# An antibody Fv against an EFTu-like domain

A threonine on a β-strand, offering a partner both its hydroxyl and its backbone, was the most distinctive residue of this site on a translation elongation factor EFTu-like domain-containing protein. The binder was an antibody Fv. All structures and effects on binding described here were computed, and none was tested by experiment.

Target sequence: MEEEIGVVMHYFTKIGVAVVKIERGSLKVGDKIHIRGHTTDFTQLVESMQVEHEPIQEATPGQSIGLKVVERVREGDKVYKIIE

Starting Fv: VH: DVQLQESGPSLVKPSQTLSLTCSVTGDSSTSRQISWIRKFPGNRLEYMGYVSNSGSTNYNPSLKSRISITRDTSKNQYYLDLNSVTTEDTATYYCANLIRFYWGQGTLVTVSA VL: DIVLTQSPATLSVTPGNSVSLSCRASQSVLTLFHWYQQKSHESPRLLIKYARVLDSGIPSRFSGSGSGTDFTLSINSVETEDFGMYFCQQALKYPYTFGGGTKLEIK

Computed backbone of the complex, before any changes:
């Protein structure tokens, strides 16, 4: 079961960090996510998230966060939370 | 550098409680979920459970009535208790952070009369 | 529980040759899947995370592929330090599970 929780707004290639706007639900360190788009399809755990270079444990709707990603993402890619 | 170190007795008698400590040093991250994994003679690995950053636990159902994983955040220590052990609990026990992929060196615990 | 089946159980290889190790899951694990190496008396060492992402510090002769139920670890031009056990692990569903291992040994 997957819930769409946000969208990729930007990707910093040098540090492997996506800017993700959280639009619904919540996202916590340790959650399982599936990132999908035209050229993007992979899953990972949430290893770290940050706001203005400060680590956070949980993200809620309305926040734009830095999310460490294991593969390249593109603007407009959708972020899904995997719910067991 | 992050280090995980298991400690505790190497020999436990049947019916007793096996108690191990995982000490974590060098970890400044916000990811503090610690799992316990054991490796039986014959190279079979079994995931035992975790305690999360919030203190929530998740246990392998095969161990649920016997296992407790707890923590002391002031000491950065994590504890495994496995009660009512038998010789089938003889294994090398590891603590690990499986979000960031750090493993302890492992400690062999033998259950023998 | 999700069962992971590794094959072959033992793989004998002459250094310099290339090998592939297989792991099959009893149900889809997407790409929430990892490969470890474990040498005698050591803890597991992560090689490949999320099916195909090489961990930092792991030589580029290692690579991973697959998604869903069928996964492969490839080692190009095996070196003497590569001999040991290899385990797969799924990370989709608790309890996490591991494969039974493949022993890579010198021919």
């Amino acid at each position: 079961m997957e819930e769409e929780i946000g969208v990729v707004m930007h990707y910093f290639t040098k540090i492997g960090v996506a800017v993700v706007k959280i639009e619904r639900g919540s996202l916590k360190v340790g959650d399982k996510i599936h990132i999908r788009g035209h050229t993007t399809d992979f899953t990972q755990l949430v290893e770290s998230m940050q706001v203005e270079h400060e680590p956070i444990q949980e993200a809620t709707p309305g926040q734009s966060i830095g999310l460490k990603v294991v593969e390249r993402v593109r603007e407009g890619d959708k972020v899904y939370k995997i719910i067991e | 550098d992050v280090q995980l170190q298991e400690s505790g007795p190497s020999l436990v008698k049947p019916s007793q409680t096996l108690s191990l400590t995982c000490s974590v040093t060098g970890d400044s991250s916000t990811s503090r979920q610690i799992s316990w994994i054991r490796k039986f003679p014959g190279n079979r690995l079994e995931y035992m459970g975790y305690v999360s950053n919030s203190g929530s636990t998740n246990y392998n159902p095969s161990l649920k009535s016997r296992i407790s994983i707890t923590r002391d955040t002031s000491k950065n220590q994590y504890y495994l208790d496995l009660n009512s052990v038998t010789t089938e609990d003889t294994a090398t026990y590891y603590c690990a952070n499986l979000i960031r992929f750090y493993w302890g060196q492992g400690t062999l615990v033998t259950v023998s009369a | 529980d999700i069962v992971l089946t590794q094959s072959p159980a033992t793989l004998s290889v002459t250094p310099g040759n290339s090998v592939s190790l297989s792991c099959r899951a009893s149900q889809s694990v997407l790409t929430l899947f990892h490969w470890y190496q474990q040498k005698s008396h050591e803890s597991p060492r992560l090689l490949i995370k999320y099916a195909r992402v090489l961990d930092s510090g792991i030589p580029s002769r290692f690579s991973g592929s697959g998604s869903g139920t069928d996964f492969t670890l490839s080692i190009n031009s095996v070196e003497t330090e590569d001999f040991g056990m290899y385990f797969c692990q799924q990370a989709l569903k608790y309890p996490y599970t591991f494969g039974g291992g493949t022993k890579l040994e010198i021919k």

Binder residues carry H: for the heavy chain or L: for the light chain, and target residues have no prefix. Numbering runs sequentially along each chain and follows no antibody scheme.

In the starting model that threonine, T43, hydrogen-bonded with L:T31 and the backbone of L:L32. CDR-L2 lay against Q44, L45, V70 and E71, CDR-L3 reached K32 and E84, and the heavy chain met G30, E47, P55 and Q57. Each mutant was made from the best design so far, called the parent, and compared with it.

## The rim of the site and the central strand

H:Q33Y + L:A91G was predicted to stabilize the complex. In CDR-H1, H:Q33 had made no steady contact with the target, and the tyrosine only grazed G30. In CDR-L3, both alanine and glycine brushed K32. Such faint contacts did not explain the gain, and neither replacement could be credited alone. This mutant became the parent.

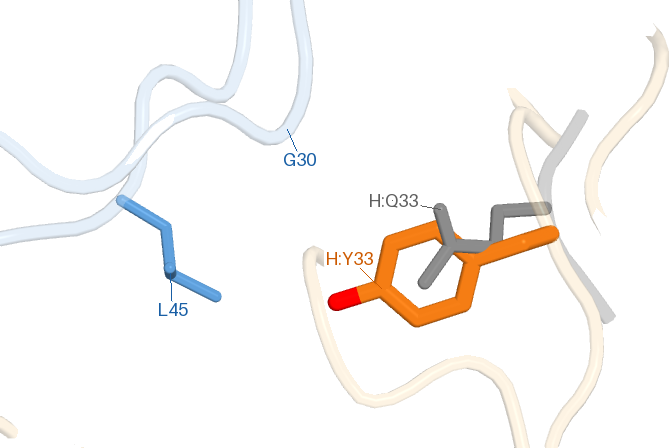
H:Q33Y near G30 and L45, with the old side chain in gray, the new one in orange and target residues in blue. Dashes in these pictures mark polar contacts in a single prediction; the text follows the consensus of the predictions, so the two can differ.

L:V53T was computed to be strongly unfavorable. The CDR-L2 valine had packed against V70, whereas the threonine made no steady contact. The pose shifted, and the salt bridge from H:R100 to E47 was lost as well. Threonine has nearly the shape of valine but trades a methyl for a hydroxyl, so the result suggested that V70 needed a nonpolar partner. The parent was kept.

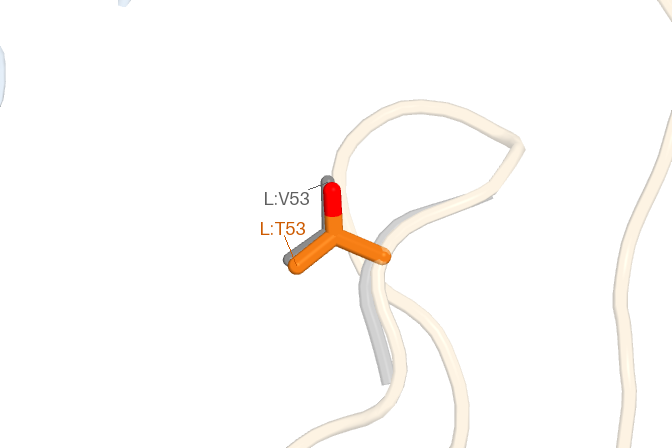
L:V53T, with the old binder laid onto the new pose and no target residue close enough to be drawn.

L:T31I + L:K93Y gave a far poorer predicted binder and was set aside. In CDR-L1, L:T31 had hydrogen-bonded to both the side chain and backbone of T43, while L:K93 in CDR-L3 had rested against E84. The mutant could not be placed on the target with confidence. Isoleucine lacks the threonine hydroxyl, and tyrosine removed a positive charge beside a glutamate, so either could have been responsible.

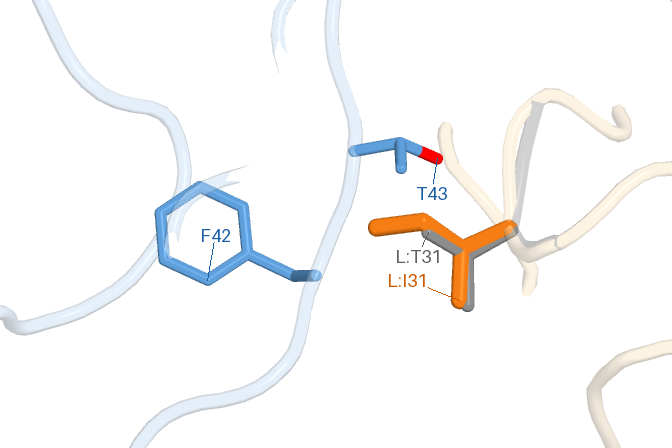
L:T31I beside F42 and T43, with the mutant laid onto the parent's pose.

H:L98M + L:G91N was computed to be favorable. The CDR-H3 methionine only skimmed L45, as the leucine had, and the asparagine lightly touched L45 as well as K32. The clearer changes lay nearby: L:L32 and L:Y50 now packed against L45, and L:Y96 formed a hydrogen bond to K32. The pair may have helped the surrounding loops settle onto the target, though their separate shares were unknown. Both were carried into the new parent.

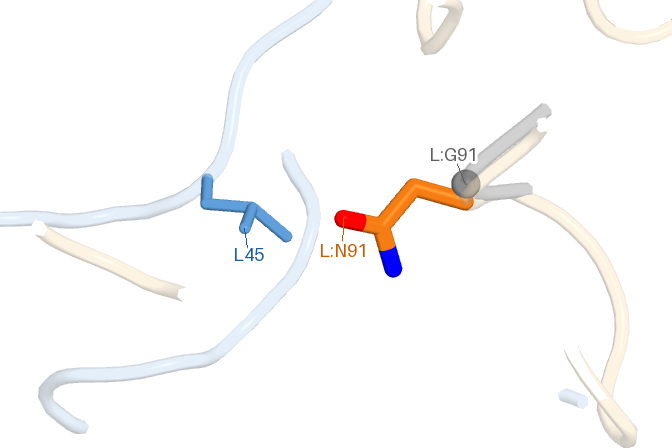
L:G91N next to target residue L45.

## CDR-L2, CDR-H3 and the acidic flanks

L:R52A was predicted to destabilize the complex severely. This CDR-L2 arginine had formed a salt bridge with E71 and a hydrogen bond to the backbone of D41. Alanine kept no steady contact. As a lone replacement, it pointed directly to the value of a long, positively charged side chain that could span the distance between those groups. The arginine was retained.

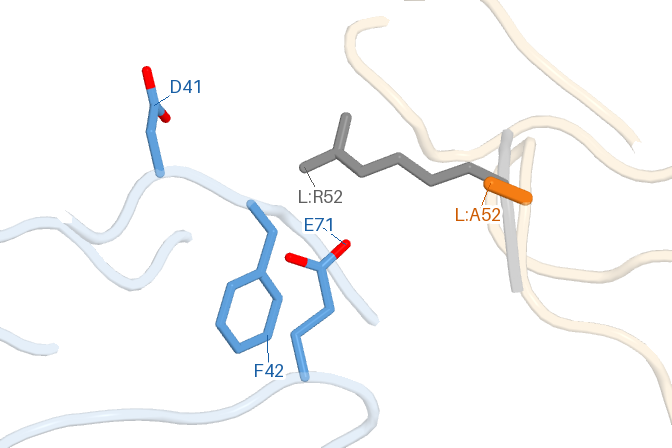
L:R52A with D41, F42 and E71.

L:L32V + L:Y50H was a much poorer predicted binder, and the parent stood. L:L32 had packed against K32, T43, Q44 and L45, with its backbone bonded to T43. L:Y50 had covered Q44, L45 and V70 and hydrogen-bonded to the L45 backbone. No reliable pose emerged for the mutant. Both new side chains were shorter, which plausibly left the middle of the interface underfilled.

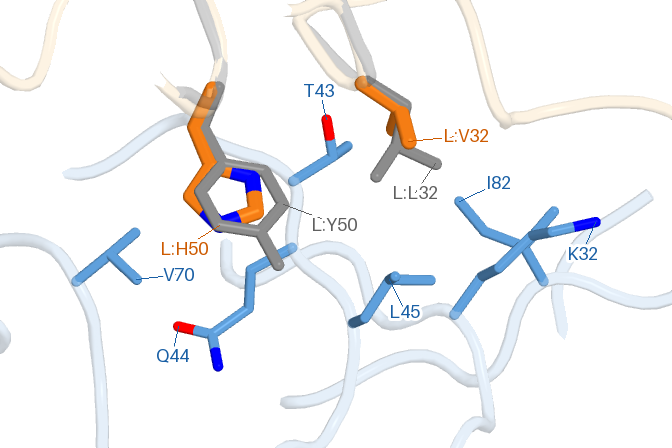
L:Y50H + L:L32V laid onto the parent's pose, among K32, T43, Q44, L45, V70 and I82.

H:R100Y + L:Y50W was also computed to be highly unfavorable and was dropped. In CDR-H3, the tyrosine still packed against E47 and gained a hydrogen bond to its backbone, but the arginine's salt bridge was gone. The tryptophan covered Q44, L45 and V70 without the bond to the L45 backbone, and L:L32 lost its packing on L45. Aromatic bulk apparently did not make up for the lost polar interactions, although the cost could not be divided between the positions.

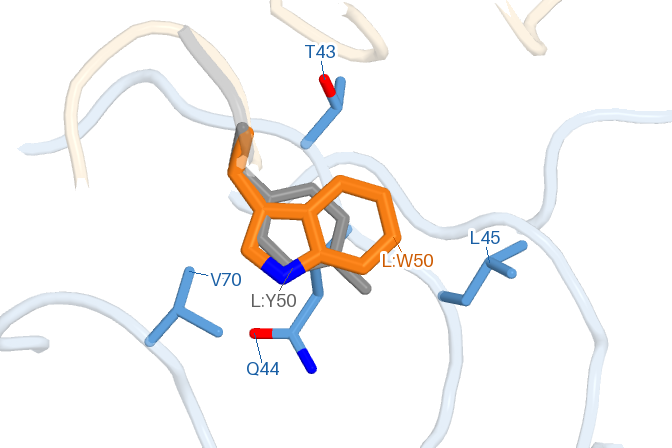
L:Y50W against T43, Q44, L45 and V70.

With L:R52H alone, the complex was predicted to be greatly destabilized. Histidine packed against E71 and hydrogen-bonded to it, but formed neither the salt bridge nor the bond to the D41 backbone. It is shorter than arginine and mostly uncharged at neutral pH. Together with the alanine result, this implied that charge and reach mattered more than simply touching E71. The parent was unchanged.

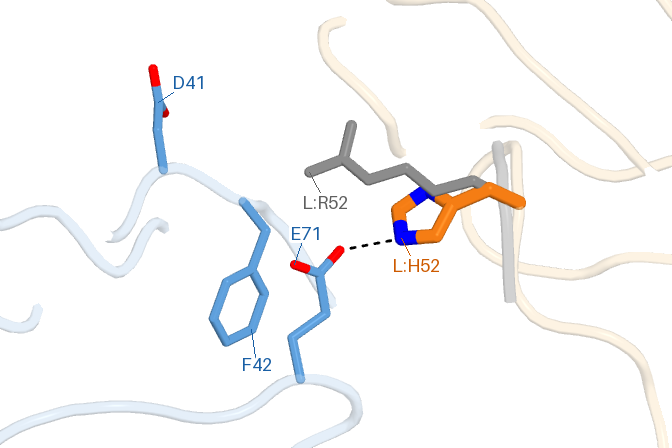
L:R52H with D41, F42 and E71.

H:I99E + L:R52I produced a far poorer predicted binder, with no trustworthy pose, and was discarded. H:I99 in CDR-H3 had packed against G30 and E47, so a glutamate there risked repulsion from E47. Isoleucine at L:52 could not supply the arginine's polar bonds. Since losing that arginine had already been costly by itself, the pair said little about the glutamate.

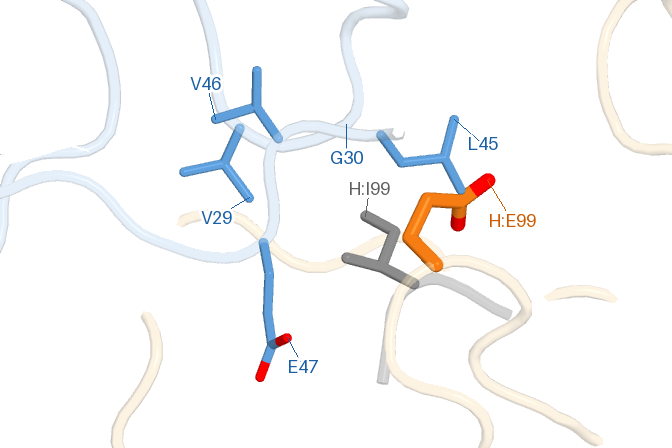
H:I99E laid onto the parent's pose, near V29, G30, L45, V46 and E47.

H:I99Q + L:R52F was likewise predicted to destabilize the complex heavily, and it was not kept. Glutamine put a neutral polar group where isoleucine had met G30 and E47, and phenylalanine offered no charge to E71 and no side-chain donor to D41. The mutant's placement was again too uncertain to read. The missing arginine could have been enough to account for the outcome.

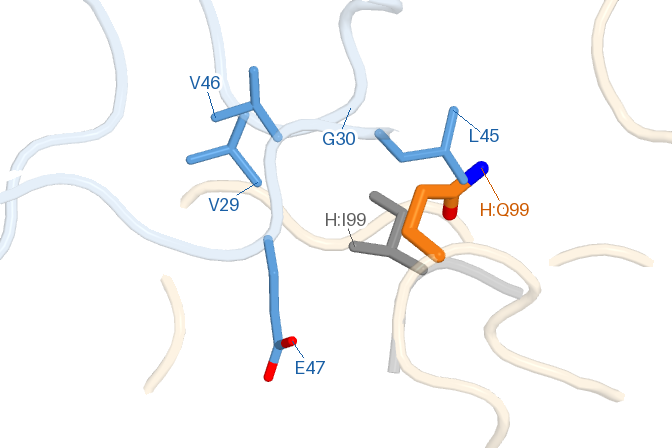
H:I99Q laid onto the parent's pose, near V29, G30, L45, V46 and E47.

## CDR-L3 and the surface from G30 to V70

L:Y94R was predicted to stabilize the complex. The CDR-L3 tyrosine had made no steady target contact. The arginine packed against E84, the last residue of the target sequence, and formed a salt bridge with it, along with a hydrogen bond from the binder's backbone. L:Y50 lost its packing on L45, but the new charge pairing evidently outweighed that. This single replacement was carried forward as the parent.

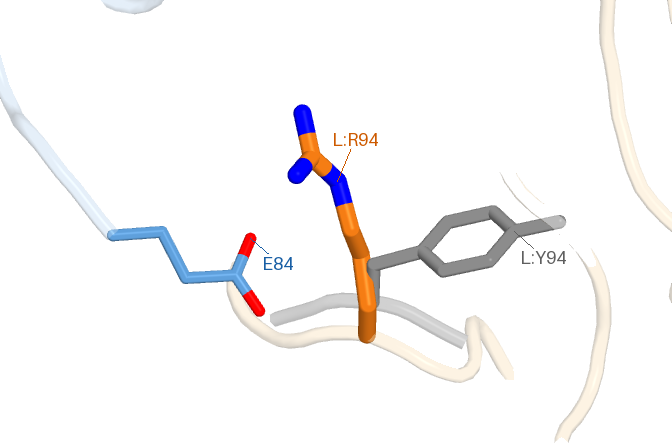
L:Y94R beside E84.

L:L32Y + L:R52F was computed to be very unfavorable, and no dependable pose was found. The tyrosine brought a large ring to the spot where leucine had fitted among K32, T43, Q44 and L45, while phenylalanine again removed the link to D41 and E71. Crowding at L:32 was possible but could not be separated from the loss of the arginine. Neither replacement was adopted.

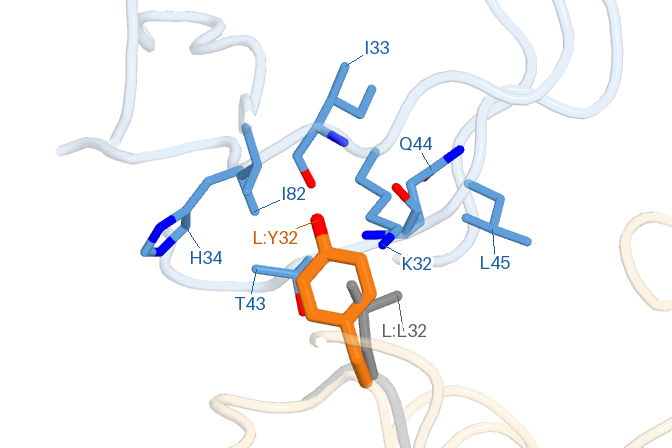
L:L32Y laid onto the parent's pose, among K32, H34, T43, Q44, L45 and I82.

H:Y33R + L:Y50N was a poorer predicted binder, though by less than the earlier losses. The arginine merely grazed G30, as the tyrosine had. The asparagine still packed against Q44 and V70 but made no hydrogen bond to the L45 backbone. Tryptophan had lacked that bond too, which was consistent with a role for the tyrosine hydroxyl, though L:Y50 was never replaced alone. The parent stayed.

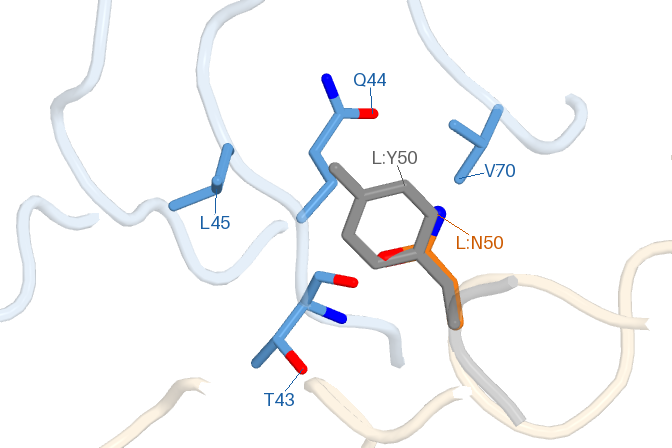
L:Y50N against T43, Q44, L45 and V70.

H:I99Y was computed to be unfavorable and was not carried forward. The tyrosine kept the packing on G30, added a hydrogen bond to its backbone and reached L45. However, it gave up the isoleucine's contact with E47, and L:R94 lost its backbone bond to E84. The larger ring may have nudged the Fv enough to cost more than the new local contacts returned.

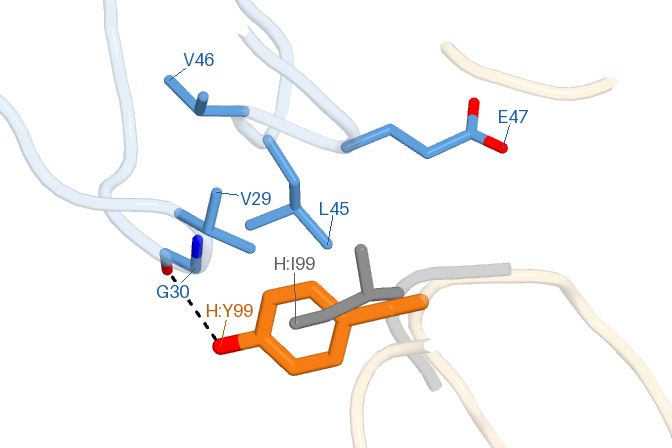
H:I99Y near V29, G30, L45, V46 and E47.

## The light chain around K32 and T43

L:L32G + L:L92G was predicted to destabilize the complex sharply and was rejected. The glycines preserved the backbone hydrogen bonds, from L:32 to T43 and from L:92 in CDR-L3 to K32. All side-chain packing at these positions vanished, including that of L:L92 on I82. Backbone bonds from L:T31 to T43 and from L:R94 to E84 also disappeared. The leucines seemed to supply both nonpolar contact and support for neighboring bonds, and glycine may have loosened the loops as well.

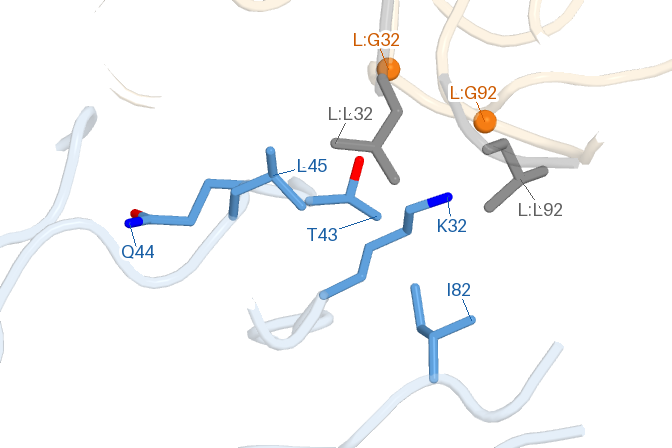
L:L32G + L:L92G with K32, T43, Q44, L45 and I82.

L:L32F + L:Y96L made a much poorer predicted binder, leaving the parent in place. Phenylalanine kept the leucine's packing partners and added I82, and L:L92 gained packing on K32. Yet the backbone bond from L:32 to T43 was lost, L:T31 lost its backbone-mediated bonds to T43, and L:L30 no longer packed there. Leucine at L:96 in CDR-L3 gave up the tyrosine's hydrogen bond and packing with K32. The ring may have pushed CDR-L1 off the strand, but the loss at K32 could also have contributed.

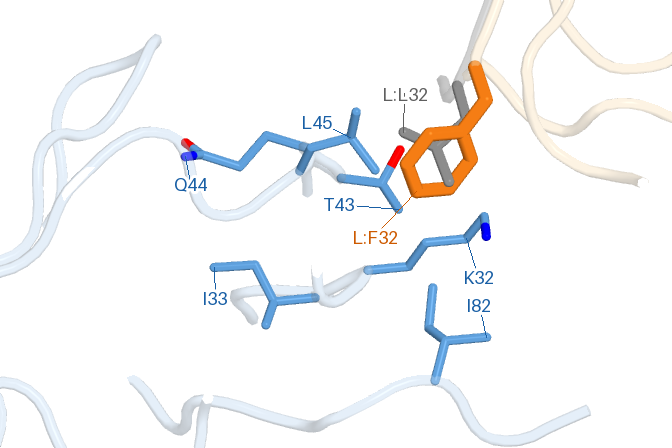
L:L32F among K32, T43, Q44, L45 and I82.

L:T31L + L:L32H was computed to be strongly unfavorable and was also dropped. Leucine removed the hydroxyl facing T43, and histidine put a polar ring where L:L32 had packed across K32, T43, Q44 and L45. The model gave no convincing pose, so any explanation remained an inference from the parent's contacts.

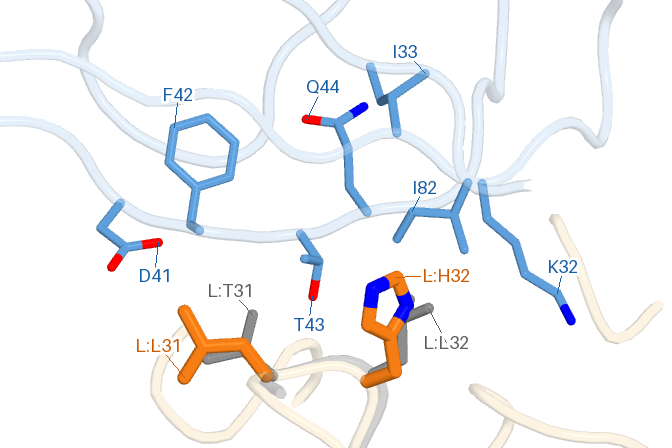
L:L32H + L:T31L laid onto the parent's pose, near K32, D41, F42, T43, Q44 and I82.

## The final design

The best design was the L:Y94R mutant, which differed from the start by H:Q33Y + H:L98M + L:A91N + L:Y94R. It was a far better predicted binder than the starting Fv, and its interface was modeled with confidence.

Final Fv: VH: DVQLQESGPSLVKPSQTLSLTCSVTGDSSTSRYISWIRKFPGNRLEYMGYVSNSGSTNYNPSLKSRISITRDTSKNQYYLDLNSVTTEDTATYYCANMIRFYWGQGTLVTVSA VL: DIVLTQSPATLSVTPGNSVSLSCRASQSVLTLFHWYQQKSHESPRLLIKYARVLDSGIPSRFSGSGSGTDFTLSINSVETEDFGMYFCQQNLKRPYTFGGGTKLEIK

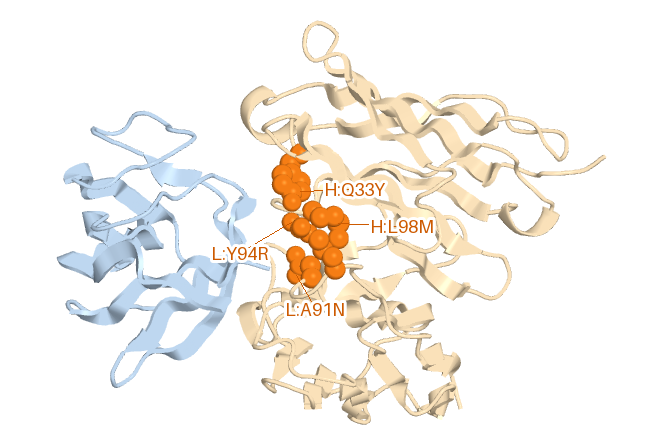
The whole final complex, with the target in pale blue, the binder in pale orange and side chains that differ from the start as orange spheres.

## What the target wants

The predictions favored an interface carried mainly by the light chain along the strand from D41 to L45. They favored a small hydroxyl-bearing side chain at L:31 for T43, a leucine-sized one at L:32, and a tyrosine at L:50 bonded to the L45 backbone. K32 was held by L:Y96 and the backbones of L:N91 and L:L92. These preferences came from paired replacements and were therefore less certain.

Single replacements gave the firmest guidance: arginine at L:52 for E71 and the D41 backbone, arginine at L:94 for E84, nonpolar valine at L:53 for V70, and isoleucine over tyrosine at H:99. The salt bridge from H:R100 to E47 fitted the same pattern of positive charge facing the site's glutamates.

The predictions argued against removing those arginines, placing a hydroxyl against V70, shrinking or enlarging L:L32, or gaining packing at the expense of the hydrogen bonds to T43.